# Side-chain swaps in a minibinder against MraZ

The surface this minibinder covers on the transcriptional regulator MraZ is made mostly of helices and loops, with nonpolar side chains lying among polar and charged ones. The 67-residue binder meets it with two helices.

Target sequence: MIFLSTYENKIDAKGRVSVPASFRAVLEAQQQPLIITRSLTDDCLQGQGAQRMNQIVNVLDTMDSLSPEVQMLQAMLANAQEMKPDSEGRIMLPEDFLNFAELSTTVMFVGVGRLFEMWNPDTYRARAEAQRQHARTNGLPPLILNPSSNGGEMT

Starting binder: VPNSELPDAELAEQIKKLGESVEIFTEIADQLYRKGDDLDQADAFDESAKEALVQLKAKLAERARRQ

Predicted starting complex, target first:
């Protein structure tokens, strides 16, 4: 099973948000705890099973400790937090995660295969538009992995 | 430590970890290239993937020699 599709869920006054049921089902099928991290590449959070953290540790074992890439991966491990959804499927996002991804009222959950992302919806839409405009450089649009890409506009 | 001097179990472990490195570095580089505004960092992860692949190929060749 893999993380697919996009969902928007509200954040309550305590900073809790429902993890989509299909994403919880992926983690349950894998029998893995949910781990949330700050993205290395974007202004979003990432959610994955704990085995992916073990893979990152294995990757670090192969690297020269002086490389900047090591520092980035180590920082990802250092900010990683295990989160257990409650009986209603909600997780509590700490304030530093809310601030990092600029989350306030709504979270856009985006399944991208082996992990999912958690975005401010406005930031995500702006990023999707910028990726379409990138085509002027390469002659081809980048692949966009979200359901909003085909409203009445071709990408 | 030269690949020829690694015990079989250690060689196998390093092959596994290098394979994971190629996969993870390639995924990160691809994400950065799609974003399009962090190309120096994308190139750094792509180069790390290439370096891991060179090491992986050398270890696969040693494993094949033992068989």
């Amino acid at each position: 099973m893999i993380f697919l599709s996009t969902y928007e869920n509200k954040i309550d006054a305590k900073g809790r948000v429902s993890v989509p049921a299909s994403f919880r089902a992926v983690l349950e099928a894998q029998q893995q705890p949910l781990i949330i991290t700050r993205s290395l590449t974007d202004d979003c959070l990432q959610g994955q099973g704990a085995q992916r953290m073990n893979q990152i540790v294995n990757v670090l074992d192969t690297m020269d400790s002086l490389s900047p890439e090591v520092q980035m991966l180590q920082a990802m491990l250092a900010n990683a937090q295990e989160m257990k959804p409650d009986s209603e499927g909600r997780i509590m996002l700490p304030e530093d995660f809310l601030n990092f991804a600029e989350l306030s009222t709504t979270v856009m959950f985006v399944g991208v295969g082996r992990l999912f992302e958690m975005w401010n919806p406005d930031t995500y839409r702006a990023r999707a538009e910028a990726q379409r405009q990138h085509a002027r450089t390469n002659g081809l649009p980048p692949l966009i992995l979200n359901p909003s890409s085909n409203g009445g506009e071709m990408t | 430590v030269p690949n020829s001097e690694l015990p079989d179990a250690e060689l196998a472990e390093q092959i596994k970890k290098l394979g994971e490195s190629v996969e993870i570095f390639t995924e990160i580089a691809d994400q950065l290239y799609r974003k399009g505004d962090d190309l120096d960092q994308a190139d750094a992860f792509d180069e790390s993937a290439k370096e891991a692949l060179v090491q992986l190929k050398a270890k696969l060749a040693e494993r094949a020699r033992r068989q």

Every structure and binding outcome here comes from computation, not experiment. All swaps are in the binder.

## L18P

Problem: L18, in helix 1, makes no steady target contact. Does the L18P variant bind better or worse than the start?

Solution: Worse; predicted binding drops. No reliable pose emerges, probably because proline disrupts the helix.

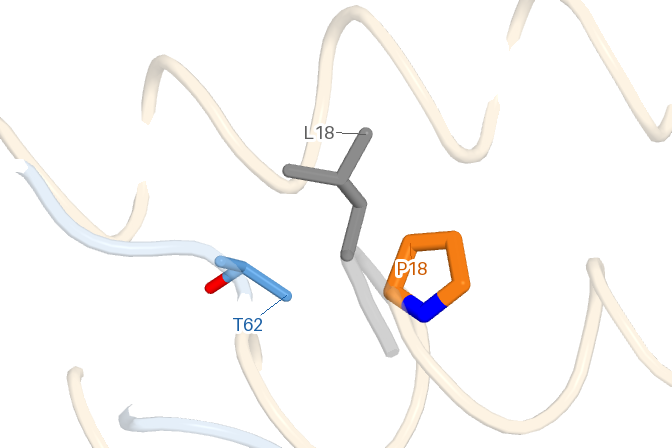
L18P near target T62, with the old side chain gray, the new one orange and target residues blue. Here and below, any dashes link polar atoms that lie close in one sampled model; the description keeps to bonds found in a majority of the models.

## K17H, S21V, L32V

Problem: K17 touches target N58 and forms a salt bridge with D61, S21 hydrogen-bonds to target T62, and L32 rests on target T41. Does K17H/S21V/L32V retain less affinity than the start?

Solution: Yes, it is predicted to retain less. Its placement is uncertain; lost polar bonds may matter, but no swap is isolated.

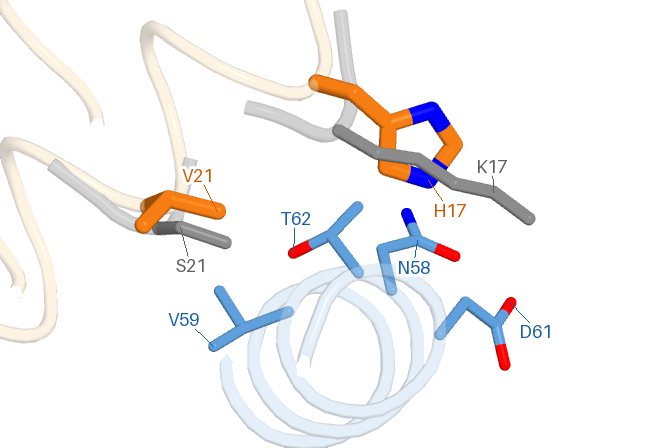
K17H and S21V beside target N58, V59, D61 and T62.

## E20D

Problem: E20 lies against target Q55 and N58, hydrogen-bonding to the latter. Does E20D do anything to binding?

Solution: Yes, it greatly strengthens predicted binding and is carried forward. D20 hydrogen-bonds to both residues, and binder I24 gains target Q55, although binder E27 loses its bridge to target R114. The shorter acid seems to fit these amides better.

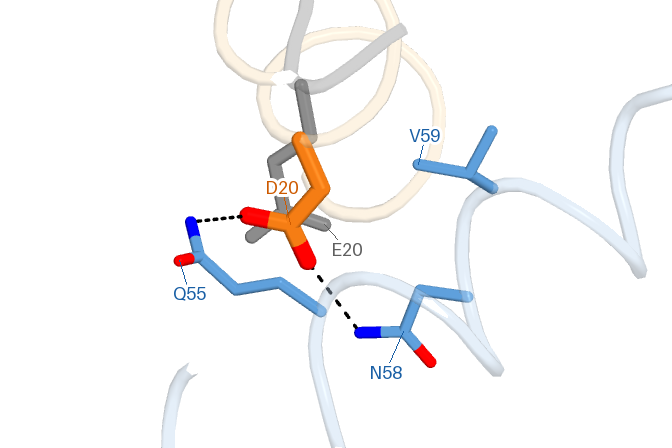
E20D with target Q55, N58 and V59.

## F25V, E27R, L32V

Problem: F25 contacts target V59 and M63, E27 pairs with target R52, and L32 touches target T41. Following F25V/E27R/L32V, how does the binder compare with the best design so far?

Solution: It is predicted to bind far worse, with no dependable pose. Repulsion from R52 and reduced nonpolar contact could both contribute.

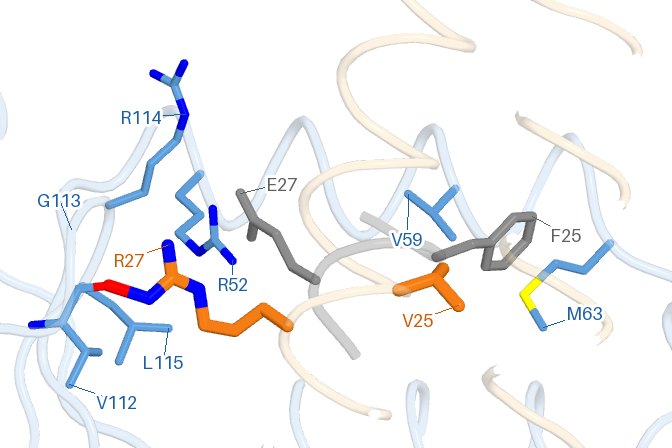
E27R and F25V with target residues including R52, V59, M63 and R114.

## I24L

Problem: I24 nestles against target Q55, I56 and V59. Would I24L bind better or worse?

Solution: Worse; modelled binding drops. Leucine trades Q55 for target L73, and binder D20 loses its hydrogen bond to Q55. Isoleucine's branching may suit this spot better.

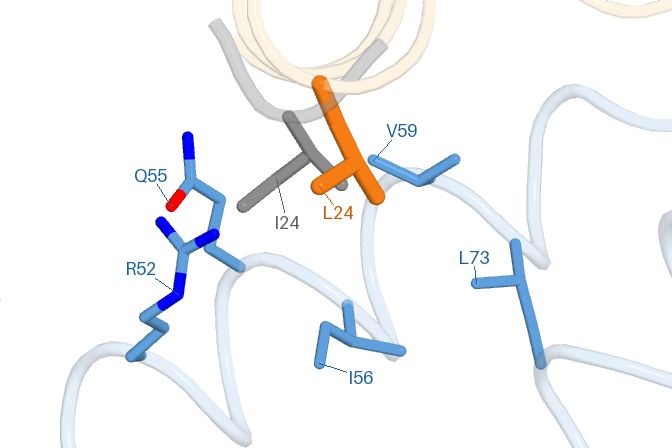
I24L among target R52, Q55, I56, V59 and L73.

## I28R

Problem: I28 sits against target L40. Does the I28R variant retain less affinity?

Solution: Yes, far less is predicted, and the pose is unresolved. A long, charged side chain probably fits poorly in these nonpolar surroundings.

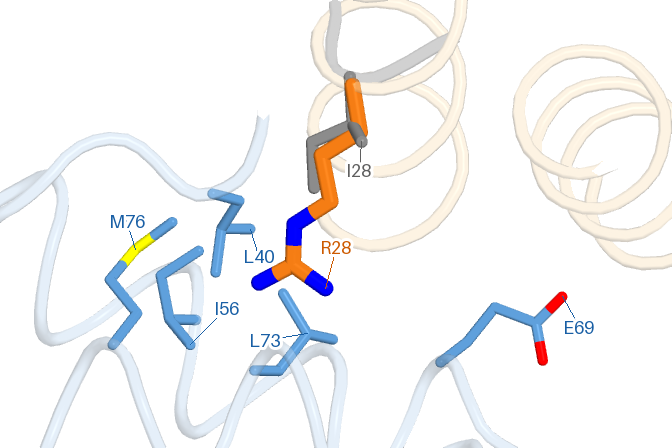
I28R laid onto the earlier design's pose, near target L40, I56, E69, L73 and M76.

## F45L

Problem: F45, in helix 2, leans on target E69 and M72. Does F45L affect binding at all?

Solution: Yes, it weakens computed binding. Leucine keeps E69 but loses M72, suggesting that the ring's reach matters.

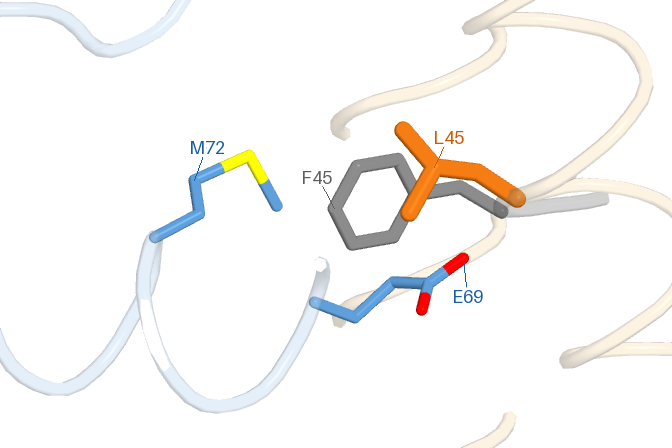
F45L beside target E69 and M72.

## K16T, L32A, E47A

Problem: K16 grazes target N58, L32 touches target T41, and E47, in helix 2, has no steady target partner. Following K16T/L32A/E47A, how does the binder compare?

Solution: It is predicted to bind better, and all three swaps join E20D in the best design so far. T16 still grazes N58, A32 still touches T41 and A47 stays clear, so the contacts do not explain the gain.

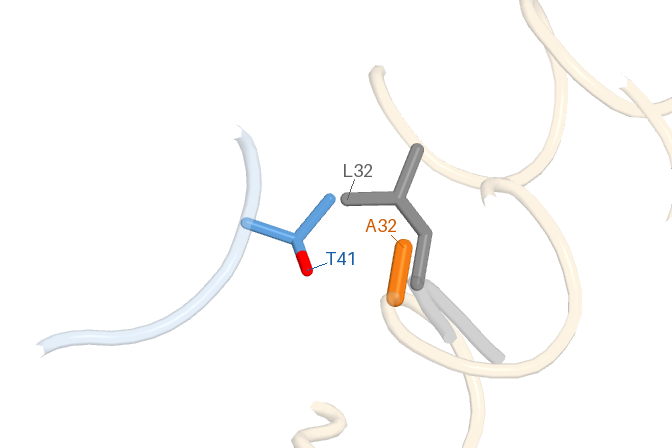
L32A next to target T41.

## L18S, S21E

Problem: L18 now rests on target T62, to which binder S21 hydrogen-bonds. Suppose we order L18S/S21E: should it bind better or worse?

Solution: Worse; predicted binding drops steeply. E21 keeps the hydrogen bond, but S18 loses contact and binder K17 sits less snugly on target D61. Lost nonpolar contact or an added acid near D61 may be responsible.

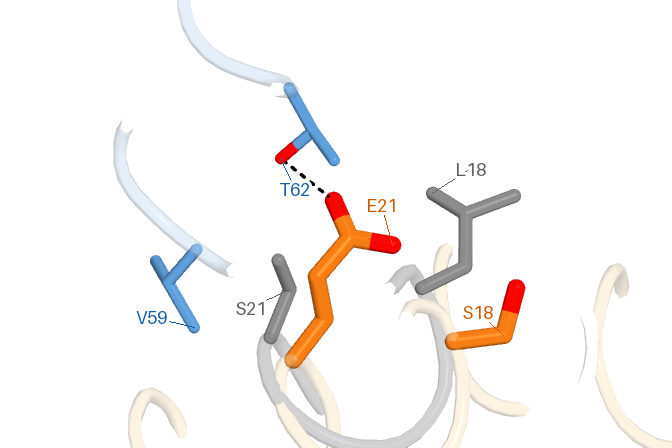
S21E and L18S with target V59 and T62.

## K17T, E27L, Q31K

Problem: K17 touches target N58 and pairs with D61, E27 pairs with target R52, and Q31 now hydrogen-bonds to target Q46. Does K17T/E27L/Q31K retain less affinity?

Solution: Yes, far less in the prediction. The pose shifts, and binder D20 and S21 lose hydrogen bonds. Binder K31 bridges to target E117 and binder E23 to target R52, apparently too little to replace the two original bridges.

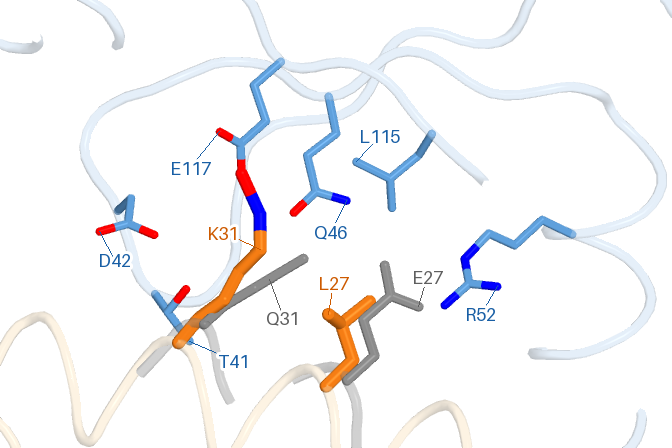
Q31K and E27L with target T41, D42, Q46, R52, L115 and E117.

## F25Y, F45N

Problem: F25 covers target V59 and M63, while F45 covers target E69 and M72. Does F25Y/F45N change binding?

Solution: Yes, it greatly weakens predicted binding, leaving no trustworthy pose. Both swaps add polarity beside methionines, which is plausibly costly.

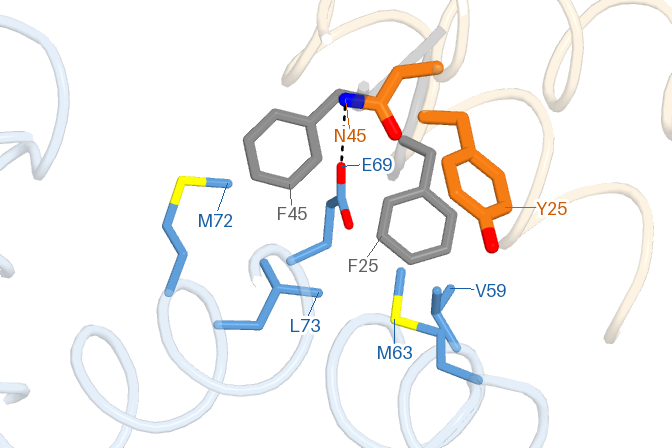
F25Y and F45N near target V59, M63, E69, M72 and L73.

## Q31V

Problem: Q31 hydrogen-bonds to Q46, on a target strand. Following Q31V, how does the binder compare with the best design so far?

Solution: It binds far worse in the model. Valine settles against target T41 and the binder shifts, perhaps because this side chain cannot hydrogen-bond to Q46.

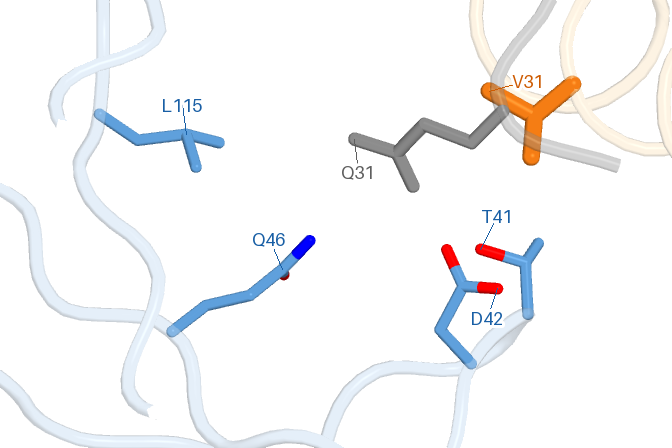
Q31V beside target T41, D42, Q46 and L115.

## I24D

Problem: I24 now contacts target R52, Q55, I56 and V59. Does the I24D variant bind better or worse?

Solution: Worse; predicted binding falls sharply and the placement becomes uncertain. Burying a charge against I56 and V59 likely outweighs any attraction to R52.

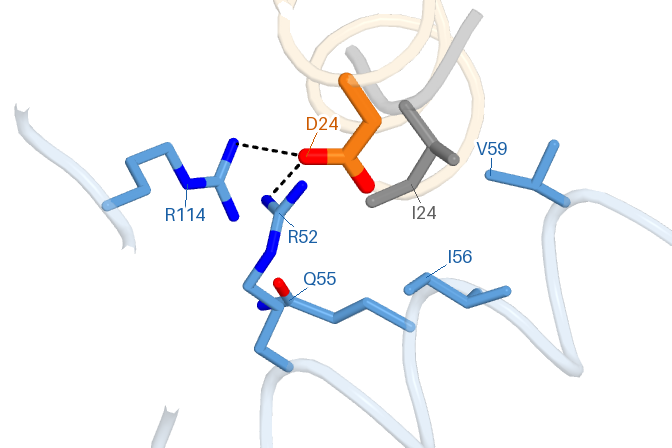
I24D among target R52, Q55, I56, V59 and R114.

## Q31H, A44K

Problem: Q31 bonds to target Q46, and A44, in helix 2, only brushes target E69. Does Q31H/A44K retain less affinity?

Solution: Yes, it is expected to retain less. In a shifted pose, H31 hydrogen-bonds to target T41 and D42, and K44 lies against E69. These contacts may not make up for losing Q46, though either swap could be responsible.

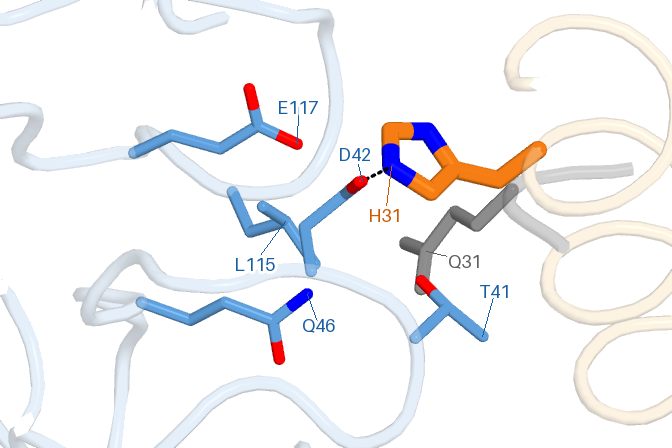
Q31H with target T41, D42, Q46, L115 and E117.

## F25L, Q31K

Problem: F25 rests on target V59 and M63, and Q31 bonds to target Q46. Does F25L/Q31K do anything to binding?

Solution: Yes, it greatly strengthens predicted binding, and both swaps are kept. L25 preserves both nonpolar contacts. K31 keeps the Q46 bond, touches target T41 and forms a salt bridge with target E117, while binder Q41 and A44 settle onto target M72 and E69. Lysine's reach and charge offer a likely explanation, but neither swap is tested alone, and Q31K also appears in the much poorer K17T/E27L/Q31K variant.

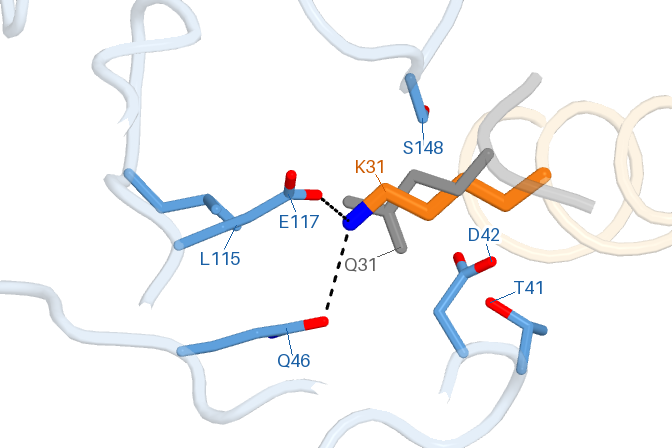
Q31K with target residues including T41, D42, Q46 and E117.

## L18H

Problem: L18 lies against target T62. Following L18H, how does the binder compare with the best design so far?

Solution: It is predicted to bind comparably, and L18 stays. Histidine also touches T62, so this position seems to tolerate another bulky side chain.

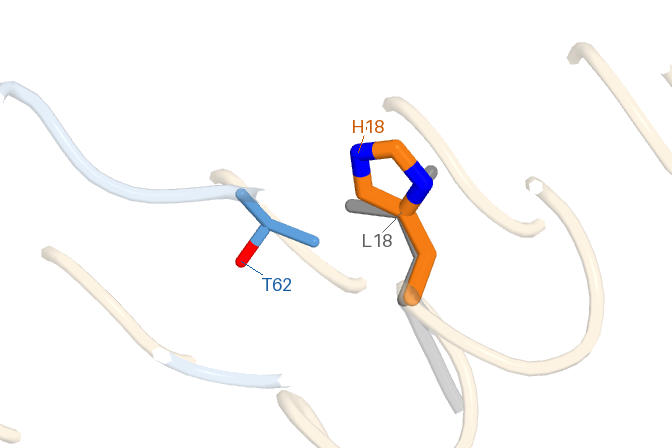
L18H beside target T62.

## S21Y, R34Q, F45K

Problem: S21 fits against target V59 and bonds to T62, R34 skims target Q131, and F45 contacts target E69 and M72. Does S21Y/R34Q/F45K bind better or worse?

Solution: Far worse by prediction, with no reliable pose. Tyrosine may crowd the space serine fills, and lysine may replace the ring poorly, but the effects cannot be separated.

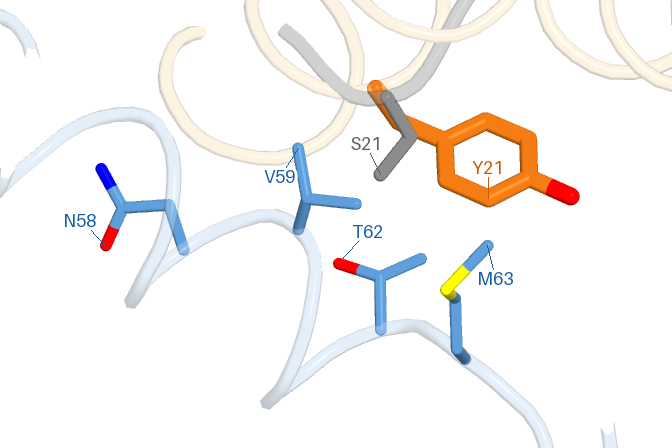
S21Y near target N58, V59, T62 and M63.

## What MraZ wants from a binder

The best design overall carries K16T, E20D, F25L, Q31K, L32A and E47A, and is predicted to bind far better than the start.

Final binder: VPNSELPDAELAEQITKLGDSVEILTEIADKAYRKGDDLDQADAFDASAKEALVQLKAKLAERARRQ

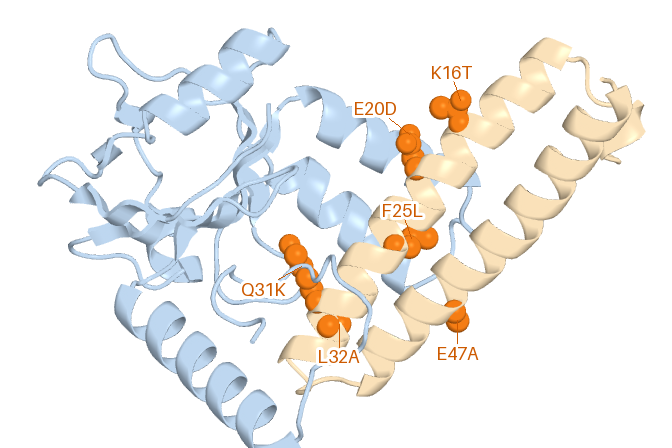
The final complex, target pale blue and binder pale orange, with side chains that differ from the start as orange spheres.

The predictions favor a nonpolar center: binder I24 on target I56 and V59, binder L25 on target V59 and M63, and binder I28 on target L40. From helix 2, an aromatic F45 reaches target E69 and M72.

Around that center, they favor polar side chains matched in length and charge: a short acid at 20 for target Q55 and N58, and probably a small serine at 21 for target T62. The preferred design also pairs binder K17, E23, E27 and K31 with target D61, R114, R52 and E117, respectively.

They disfavor proline at 18, charge at 24 or 28, leucine at 24 or 45, and valine at 31. Less certainly, since the swaps come in groups, they disfavor enlarging 21, adding polarity at 25 and 45, and giving up the salt bridges at 17 and 27.